Tuning an antibody against a universal stress protein

The target is a universal stress protein from Gammaproteobacteria: MENYRHILLALDFSEHHPKVAERALDLAHKHEAKLSLIHVVENLPIGDTSYGPIVPFDLDLTEQMVESARQRLNQLAVSLQLPKENVYVEIGSPKAEIVRVAEENGVDLIVVGSHGRHGIALLLGSTAGSVIHHAKCDVLAVRLRADE

The starting binder is an antibody Fv: VH: EVQLLESGGGLVQPGGSLRLSCAASGFTISDFPMSWVRQAPGKGLEWVSSIIIILGLTYYADSVKGRFTISRDNSKNTLYLQMNSLRAEDTAVYYCARDGAMDSDDPDDGPVWGQGTTVTVSS VL: QAVLTQPASLSASPGASASLTCTLRSGINVGNYYIYWYQQKPGSPPQYLLRYYSDSKKQQGSGVPSRFSGSKDASANAGILLISGLQSEDEADYYCMIDLHLRLVFGGGTKLTVL

Folding the sequences together gives this model.
Amino acid sequence: MENYRHILLALDFSEHHPKVAERALDLAHKHEAKLSLIHVVENLPIGDTSYGPIVPFDLDLTEQMVESARQRLNQLAVSLQLPKENVYVEIGSPKAEIVRVAEENGVDLIVVGSHGRHGIALLLGSTAGSVIHHAKCDVLAVRLRADE
Amino acid sequence: EVQLLESGGGLVQPGGSLRLSCAASGFTISDFPMSWVRQAPGKGLEWVSSIIIILGLTYYADSVKGRFTISRDNSKNTLYLQMNSLRAEDTAVYYCARDGAMDSDDPDDGPVWGQGTTVTVSS
Amino acid sequence: QAVLTQPASLSASPGASASLTCTLRSGINVGNYYIYWYQQKPGSPPQYLLRYYSDSKKQQGSGVPSRFSGSKDASANAGILLISGLQSEDEADYYCMIDLHLRLVFGGGTKLTVL
Repeated sequence: MENYRHILLALDFSEHHPKVAERALDLAHKHEAKLSLIHVVENLPIGDTSYGPIVPFDLDLTEQMVESARQRLNQLAVSLQLPKENVYVEIGSPKAEIVRVAEENGVDLIVVGSHGRHGIALLLGSTAGSVIHHAKCDVLAVRLRADE
Repeated sequence: EVQLLESGGGLVQPGGSLRLSCAASGFTISDFPMSWVRQAPGKGLEWVSSIIIILGLTYYADSVKGRFTISRDNSKNTLYLQMNSLRAEDTAVYYCARDGAMDSDDPDDGPVWGQGTTVTVSS
Repeated sequence: QAVLTQPASLSASPGASASLTCTLRSGINVGNYYIYWYQQKPGSPPQYLLRYYSDSKKQQGSGVPSRFSGSKDASANAGILLISGLQSEDEADYYCMIDLHLRLVFGGGTKLTVL
């Protein structure tokens, strides 16, 4: 198999993201590949007004979430020594945005985290499973233990 | 002012151990990748080890794997290099280095090196 | 095969220009990396000069004269340090470096002599 040329690391900022990052970094090093990062800010439903306002009128929760995610991802990019052009902050569905960014940027490996479970049918998280199903390139799901 | 100050070098016999320290000021060591780089007498620069504190990741040159351990004490803003099973070829000036932030406009986010501490491994 | 290759020495006259090259191994594309340059004078630690990714993504080290500049030659897969208006104090060893996935890789260094 030829070397991977461009690896996309998908992060959700859970406590387990260092293990996923480590695996992607090791693969990027071994394959001498370009490494990029993606974090997708999910569109969360704003509360139903039939129960009253959930968000005060002076708050823009979506804008605050995007800015917070960008700041966190920029800090991680410094730690990974990645230029800003290799860093993607997207809004939407993680599965859709990860696959789209990978296709648009010539990514040939997507690295995602996956929570391990007992039994065969429960080995993948919903994001990892959906990315595997829809991606047109290789996907590596890094198994994560619950307590880490 | 951003500064790095190494200490702990000295003369040691082959097979011995030393612990180097690097005191950082003017920045927080957990915000940047930190590295040890060495230079043997009359030779070029050789990367030894790096730590990415926020991720808990460490990397080592093949020449030192299993013998050297990079670590830190965030409360003292200090980086360490534990060197075990020292060999004559480990004789060098050891520099502590902070990587620069990628694409940063801040002049304080550039790479920073210390003055070095000398390790001599001799019988 | 060395990751970064630099010529061992280079000589140039005062007032002239020197062009120092840092060639990356085949399989590592110079376009994907910042090329860092360090100057080292005898008995002193290395001093950061500059880094270059592209004309829009570069950084001059604090206090480093503008006569030092970085570039790349994509056809040669190389980073370039240009020193114009050479002065006697520019006589030093010059190292290039790349960050290869959190492992720092140095070139062998070029000794610049200003005759």

The site centers on two target helices, one carrying Glu22, Leu25 and His29, the other Leu76 to Leu80, along with the loops that follow them, home to Glu32, Gln81 and Glu85. Antibody residues take the prefix H: for the heavy chain or L: for the light, and unprefixed residues are the target's. Numbering is sequential along each chain.

The structures and binding effects here, however believable, are computed rather than measured. Each round makes a mutation in the running best, which at first is the starting design.

What happens with H:L57R, in CDR-H2? It is predicted to diminish binding sharply. H:Leu57 rests against Glu22, so arginine might seem a natural salt-bridge partner, but the variant has no reliable modelled pose. A nearby opposite charge may not make up for losing leucine's compact packing.

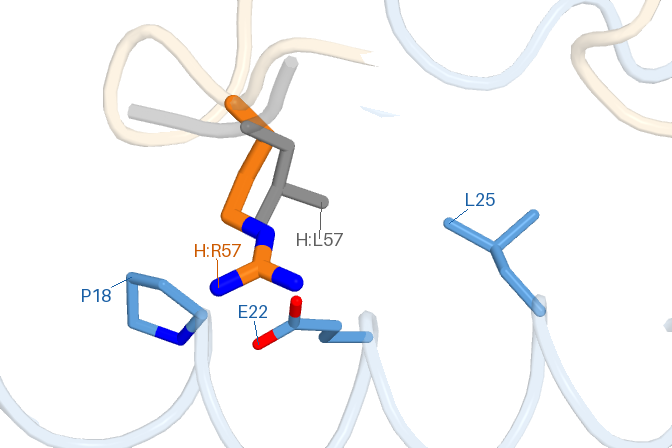
H:L57R laid onto the earlier pose, with the old side chain gray, the new one orange, and target residues Pro18, Glu22 and Leu25 blue. Dashes in these pictures mark polar contacts in a single prediction; some don't hold up in repeat predictions, and the text doesn't count them.

How does H:I52Q, in the same loop, fare? This too is predicted to diminish binding greatly. H:Ile52 lies against Ser79. Glutamine could in principle hydrogen-bond to a serine, yet no convincing complex emerges, suggesting that isoleucine's stiff, branched shape matters more.

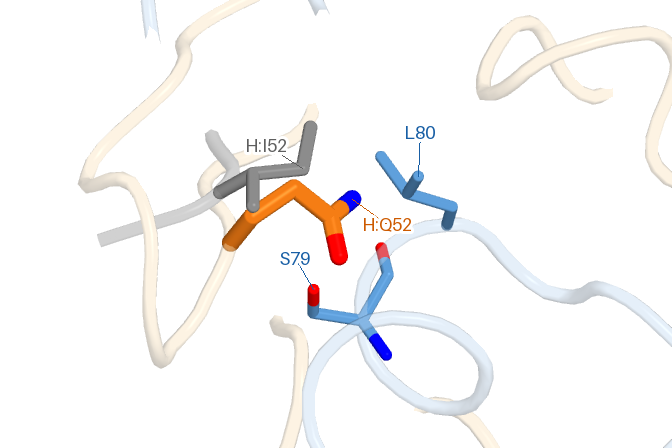
H:I52Q beside target Ser79 and Leu80.

What about H:Y59I, further along CDR-H2? The prediction is much diminished binding. H:Tyr59 only grazes Leu25, and the variant's placement is uncertain, so the contacts do not explain so large a loss. The ring may help support the antibody's own binding surface.

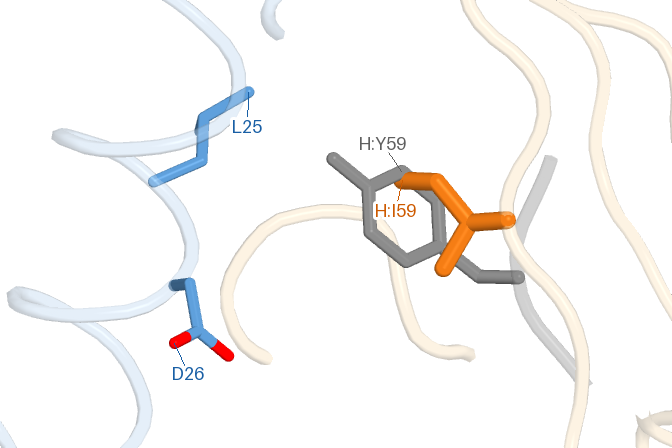
H:Y59I near target Leu25 and Asp26.

What does H:L55H do? It is expected to diminish binding severely. H:Leu55, also in CDR-H2, nestles against Pro18, Leu76 and Leu80, a hydrophobic patch spanning both helices. The histidine variant cannot be placed with confidence, and its polar ring is probably a poor match for that patch.

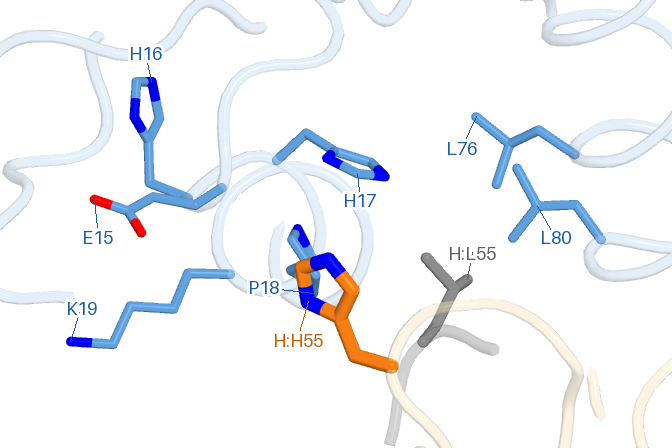
H:L55H laid onto the earlier pose, among target residues including Pro18, Leu76 and Leu80.

On the light chain, what comes of L:D99W? Predicted binding is strongly diminished. L:Asp99, in CDR-L3, sits against Gln81, which several antibody loops surround. There is no dependable pose with tryptophan, but a reasonable guess is that it overcrowds this junction.

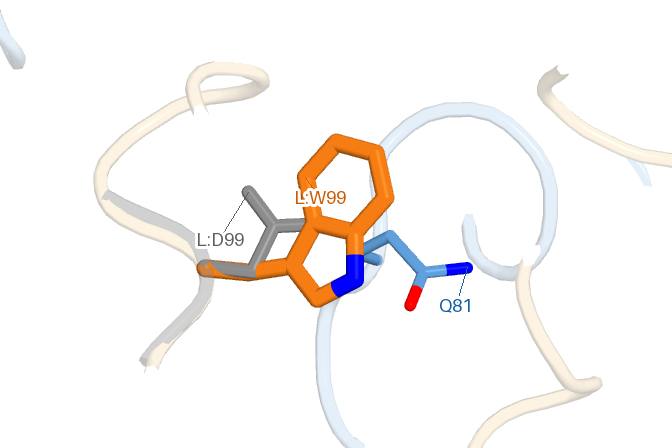
L:D99W next to target Gln81.

And L:L102G, also in CDR-L3? This mutation is predicted to diminish binding by a wide margin. L:Leu102 touches Leu25, Leu80 and Gln81, while the glycine variant finds no clear docking arrangement. Glycine both removes the side chain and frees the backbone, so the cost may come from a floppier loop.

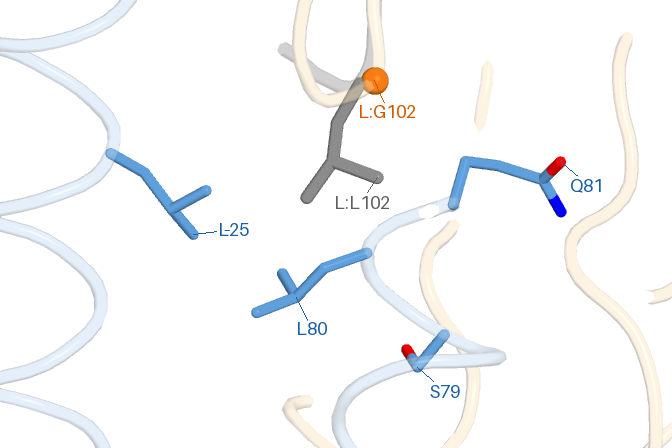
L:L102G with target Leu25, Ser79, Leu80 and Gln81.

What if isoleucine gives way to its isomer, in H:I52L? Binding is again predicted to diminish steeply. The contact with Ser79 gives way to an uncertain pose. Leucine is similarly hydrophobic but branches further from the backbone, which points to shape as the requirement.

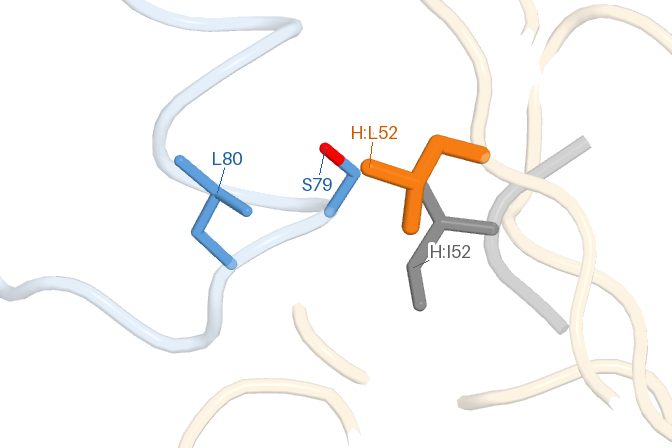
H:I52L beside target Ser79 and Leu80.

How does CDR-H3 respond to H:M102Y? Predicted binding is about unchanged. Tyrosine covers Gln81, Leu82 and Pro83 just as methionine does. Elsewhere, L:Tyr53 loses its hold on Glu85, the backbone of L:Leu100 loses its hydrogen bond to His29, and H:Asp103 comes near the like-charged Glu85. These shifts look unfavorable but carry no clear net cost. The mutation is not kept.

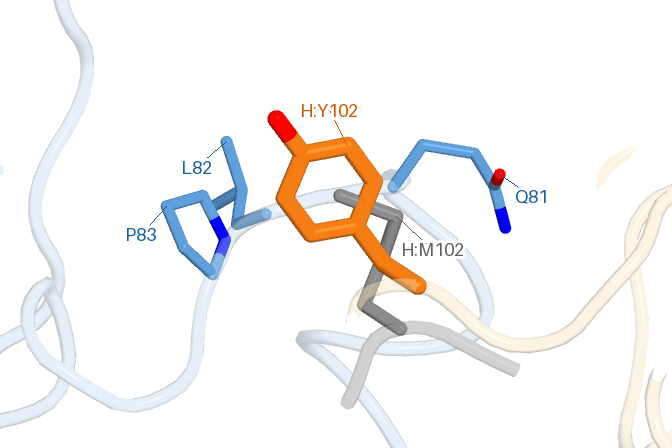
H:M102Y with target Gln81, Leu82 and Pro83.

Back in CDR-H2, what is the effect of H:L55M? It is predicted to leave binding much as it is. Methionine retains Pro18 and Leu76 and trades Leu80 for His17. Another flexible hydrophobic side chain seems acceptable here, but with no advantage, leucine stays.

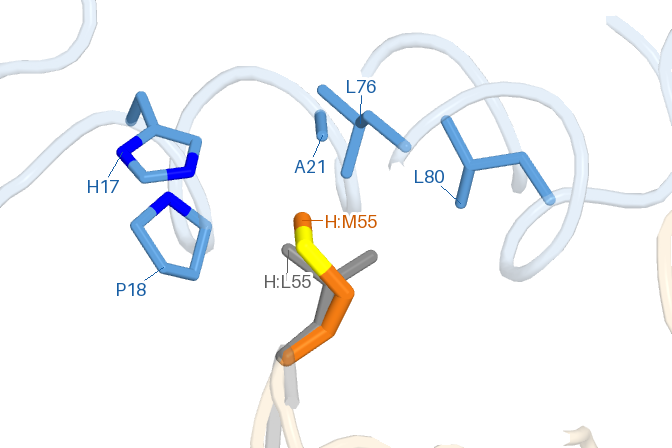
H:L55M among target His17, Pro18, Ala21, Leu76 and Leu80.

What follows from H:M102A? It is predicted to diminish binding. Methionine lies along Gln81, Leu82 and Pro83, whereas the alanine variant yields no trustworthy pose. A lone methyl group is probably too small to engage this target loop.

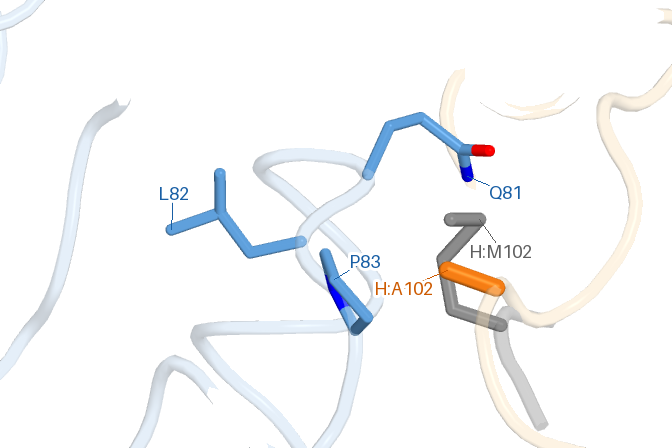
H:M102A with target Gln81, Leu82 and Pro83.

Does H:D31V, in CDR-H1, make a difference? Computed binding holds roughly steady. H:Asp31 merely brushes Val78, and the valine hydrogen-bonds to Ser79 through its backbone, so the side chain itself may matter little. The starting design remains the running best.

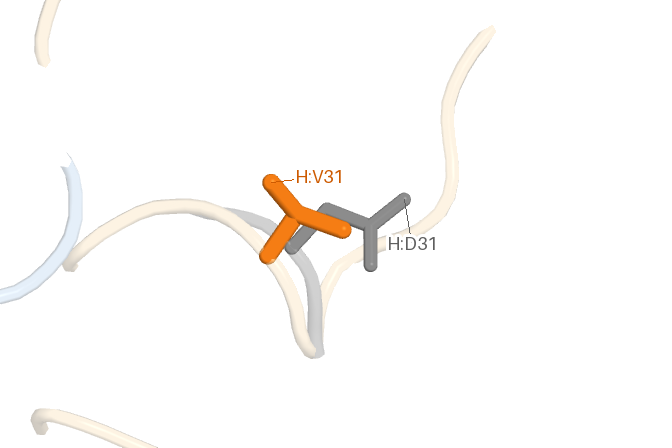
H:D31V, with no target residue close enough to be drawn.

What does L:K57N bring to CDR-L2? It is predicted to boost binding, and it joins the running best. L:Lys57 forms a salt bridge with Glu85, while asparagine hydrogen-bonds to Glu85 and fits against both it and Lys84. A neutral amide may suit these adjacent, opposite charges better than a positive lysine does. L:Tyr34 also gains contact with Pro83, although H:Met102 and H:Asp103 let go of that proline, and H:Asp103 loses its hydrogen bond to the Lys84 backbone.

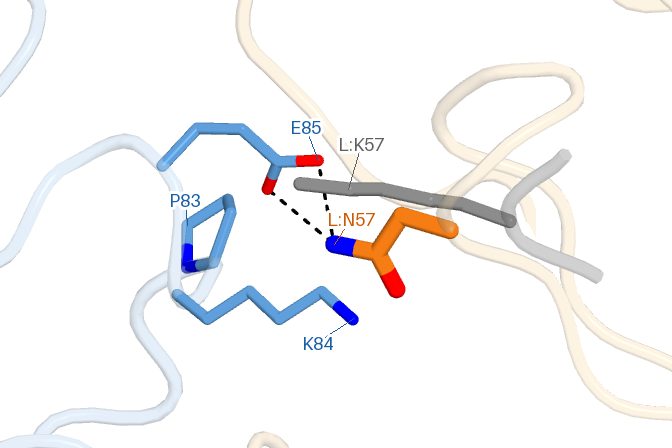
L:K57N beside target Pro83, Lys84 and Glu85.

With that asparagine in place, how does L:H101Y do? It is predicted to diminish binding heavily and is dropped. L:His101, in CDR-L3, leans on Ala28 and His29 and hydrogen-bonds to the backbones of His29 and Ala33. Tyrosine bonds to His29 through its own backbone, but its ring reaches across Ala33, Lys34, Leu35 and Leu82, hydrogen-bonding to the Leu35 backbone. Meanwhile H:Leu55 and L:Leu102 lose Leu80, and L:Asp99 loses Gln81. The larger ring appears to win its contacts by disturbing the center of the interface.

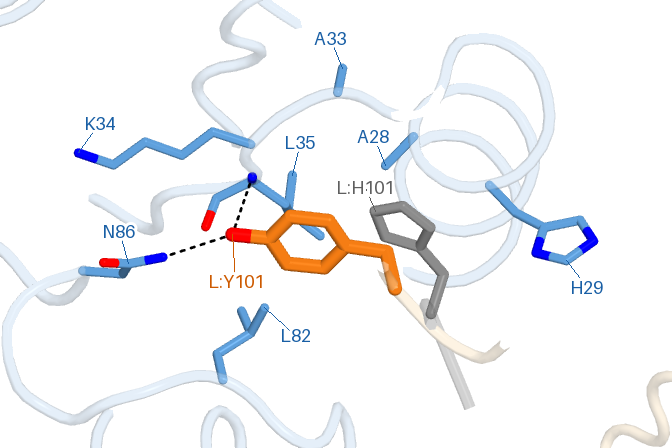
L:H101Y among target residues including His29, Ala33, Lys34, Leu35 and Leu82.

What about L:L102A? This one is predicted to boost binding, and it is carried forward. Alanine gives up leucine's contacts with Leu25, Leu80 and Gln81 and makes no lasting ones itself, but L:Tyr36 gains a hydrogen bond to Gln81. Plausibly the smaller side chain lets Gln81 settle among its neighbors, without the backbone looseness that glycine brings.

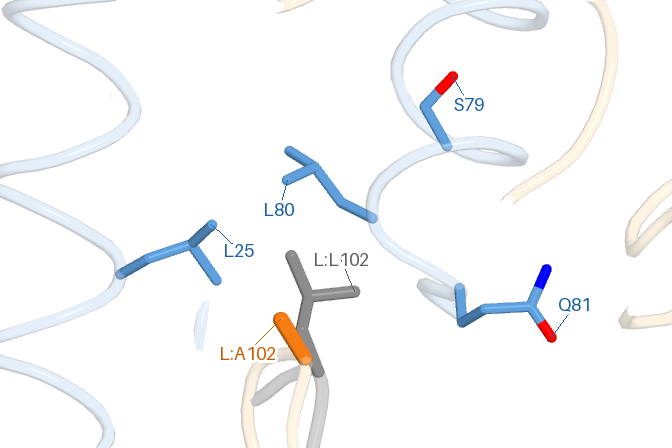
L:L102A with target Leu25, Ser79, Leu80 and Gln81.

How does H:I52L behave in this updated running best? It is still predicted to diminish binding, so isoleucine stays. Where isoleucine sits against Ser79, leucine only skims Leu25, Ser79 and Gln81. H:Ile54 picks up Pro18, but H:Pro33 loses Ser79, H:Leu55 loses Leu76, and the bond from L:Tyr36 to Gln81 disappears. Moving a branch point seems enough to unsettle several loops.

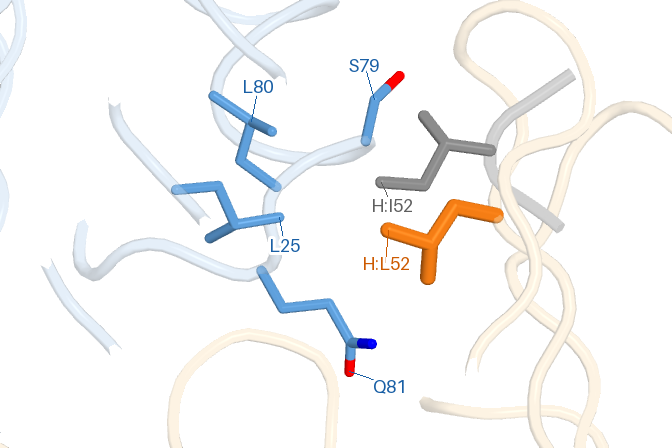
H:I52L with target Leu25, Ser79, Leu80 and Gln81.

What happens in CDR-H3 with H:M102T? The prediction is a boost to binding, and the mutation is kept. In the running best, H:Met102 touches Val78 and Gln81. Threonine holds on to Gln81 and adds a hydrogen bond to the Leu82 backbone, while H:Tyr59 settles onto Leu25 and H:Asp103 onto Val78. A hydroxyl on a short side chain likely meets the target backbone in a way that methionine, alanine and tyrosine do not.

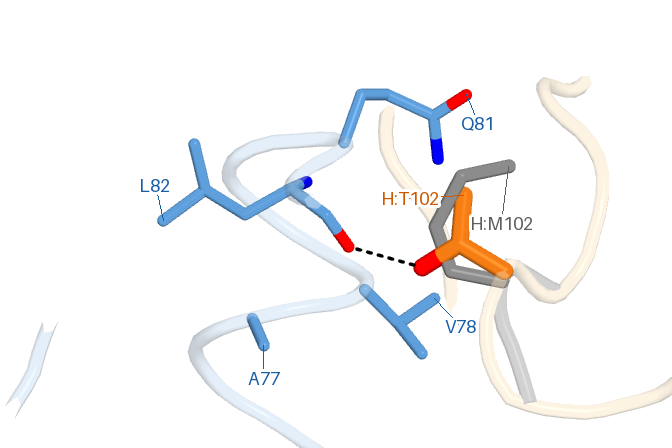
H:M102T near target Ala77, Val78, Gln81 and Leu82.

The best design overall combines L:K57N, L:L102A and H:M102T, which together are predicted to boost binding greatly over the start, with a confidently modelled interface. Its sequence is: VH: EVQLLESGGGLVQPGGSLRLSCAASGFTISDFPMSWVRQAPGKGLEWVSSIIIILGLTYYADSVKGRFTISRDNSKNTLYLQMNSLRAEDTAVYYCARDGATDSDDPDDGPVWGQGTTVTVSS VL: QAVLTQPASLSASPGASASLTCTLRSGINVGNYYIYWYQQKPGSPPQYLLRYYSDSNKQQGSGVPSRFSGSKDASANAGILLISGLQSEDEADYYCMIDLHARLVFGGGTKLTVL

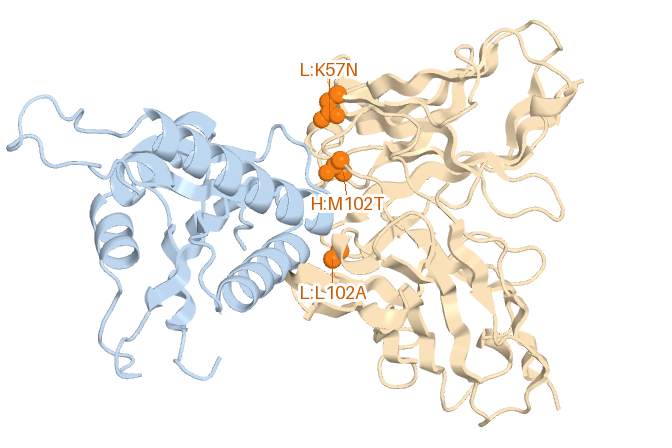
The whole final complex, with the target pale blue, the binder pale orange, and side chains that differ from the start as orange spheres.

So what does this target want from a binder? The predictions favor a close fit around Gln81, with packing from H:Pro33, H:Asp99 and L:Asp99 and hydrogen bonds from L:Tyr36 and the backbone of H:Gly100. Nearby they prefer small side chains: L:Ala102, which seems to leave room, and H:Thr102, which bonds to the Leu82 backbone. Beside Lys84 and Glu85, they favor the neutral, polar L:Asn57 over lysine.

Across the helices, they favor a hydrophobic CDR-H2, with the beta-branched H:Ile52 on Ser79, H:Leu55 or a methionine on the patch around Pro18 and Leu76, H:Leu57 on Glu22, and H:Tyr59 on Leu25. The light chain adds L:His101 near His29 and Ala33, flanked by modelled salt bridges from L:Arg25 to Glu32 and L:Arg103 to Asp26.

They disfavor polar or charged replacements for the aliphatic CDR-H2 contacts, reshaping H:Ile52 or H:Tyr59, and bulkier rings in place of L:Asp99 or L:His101. Trimming has limits too, as L:Gly102 and H:Ala102 are both predicted to diminish binding.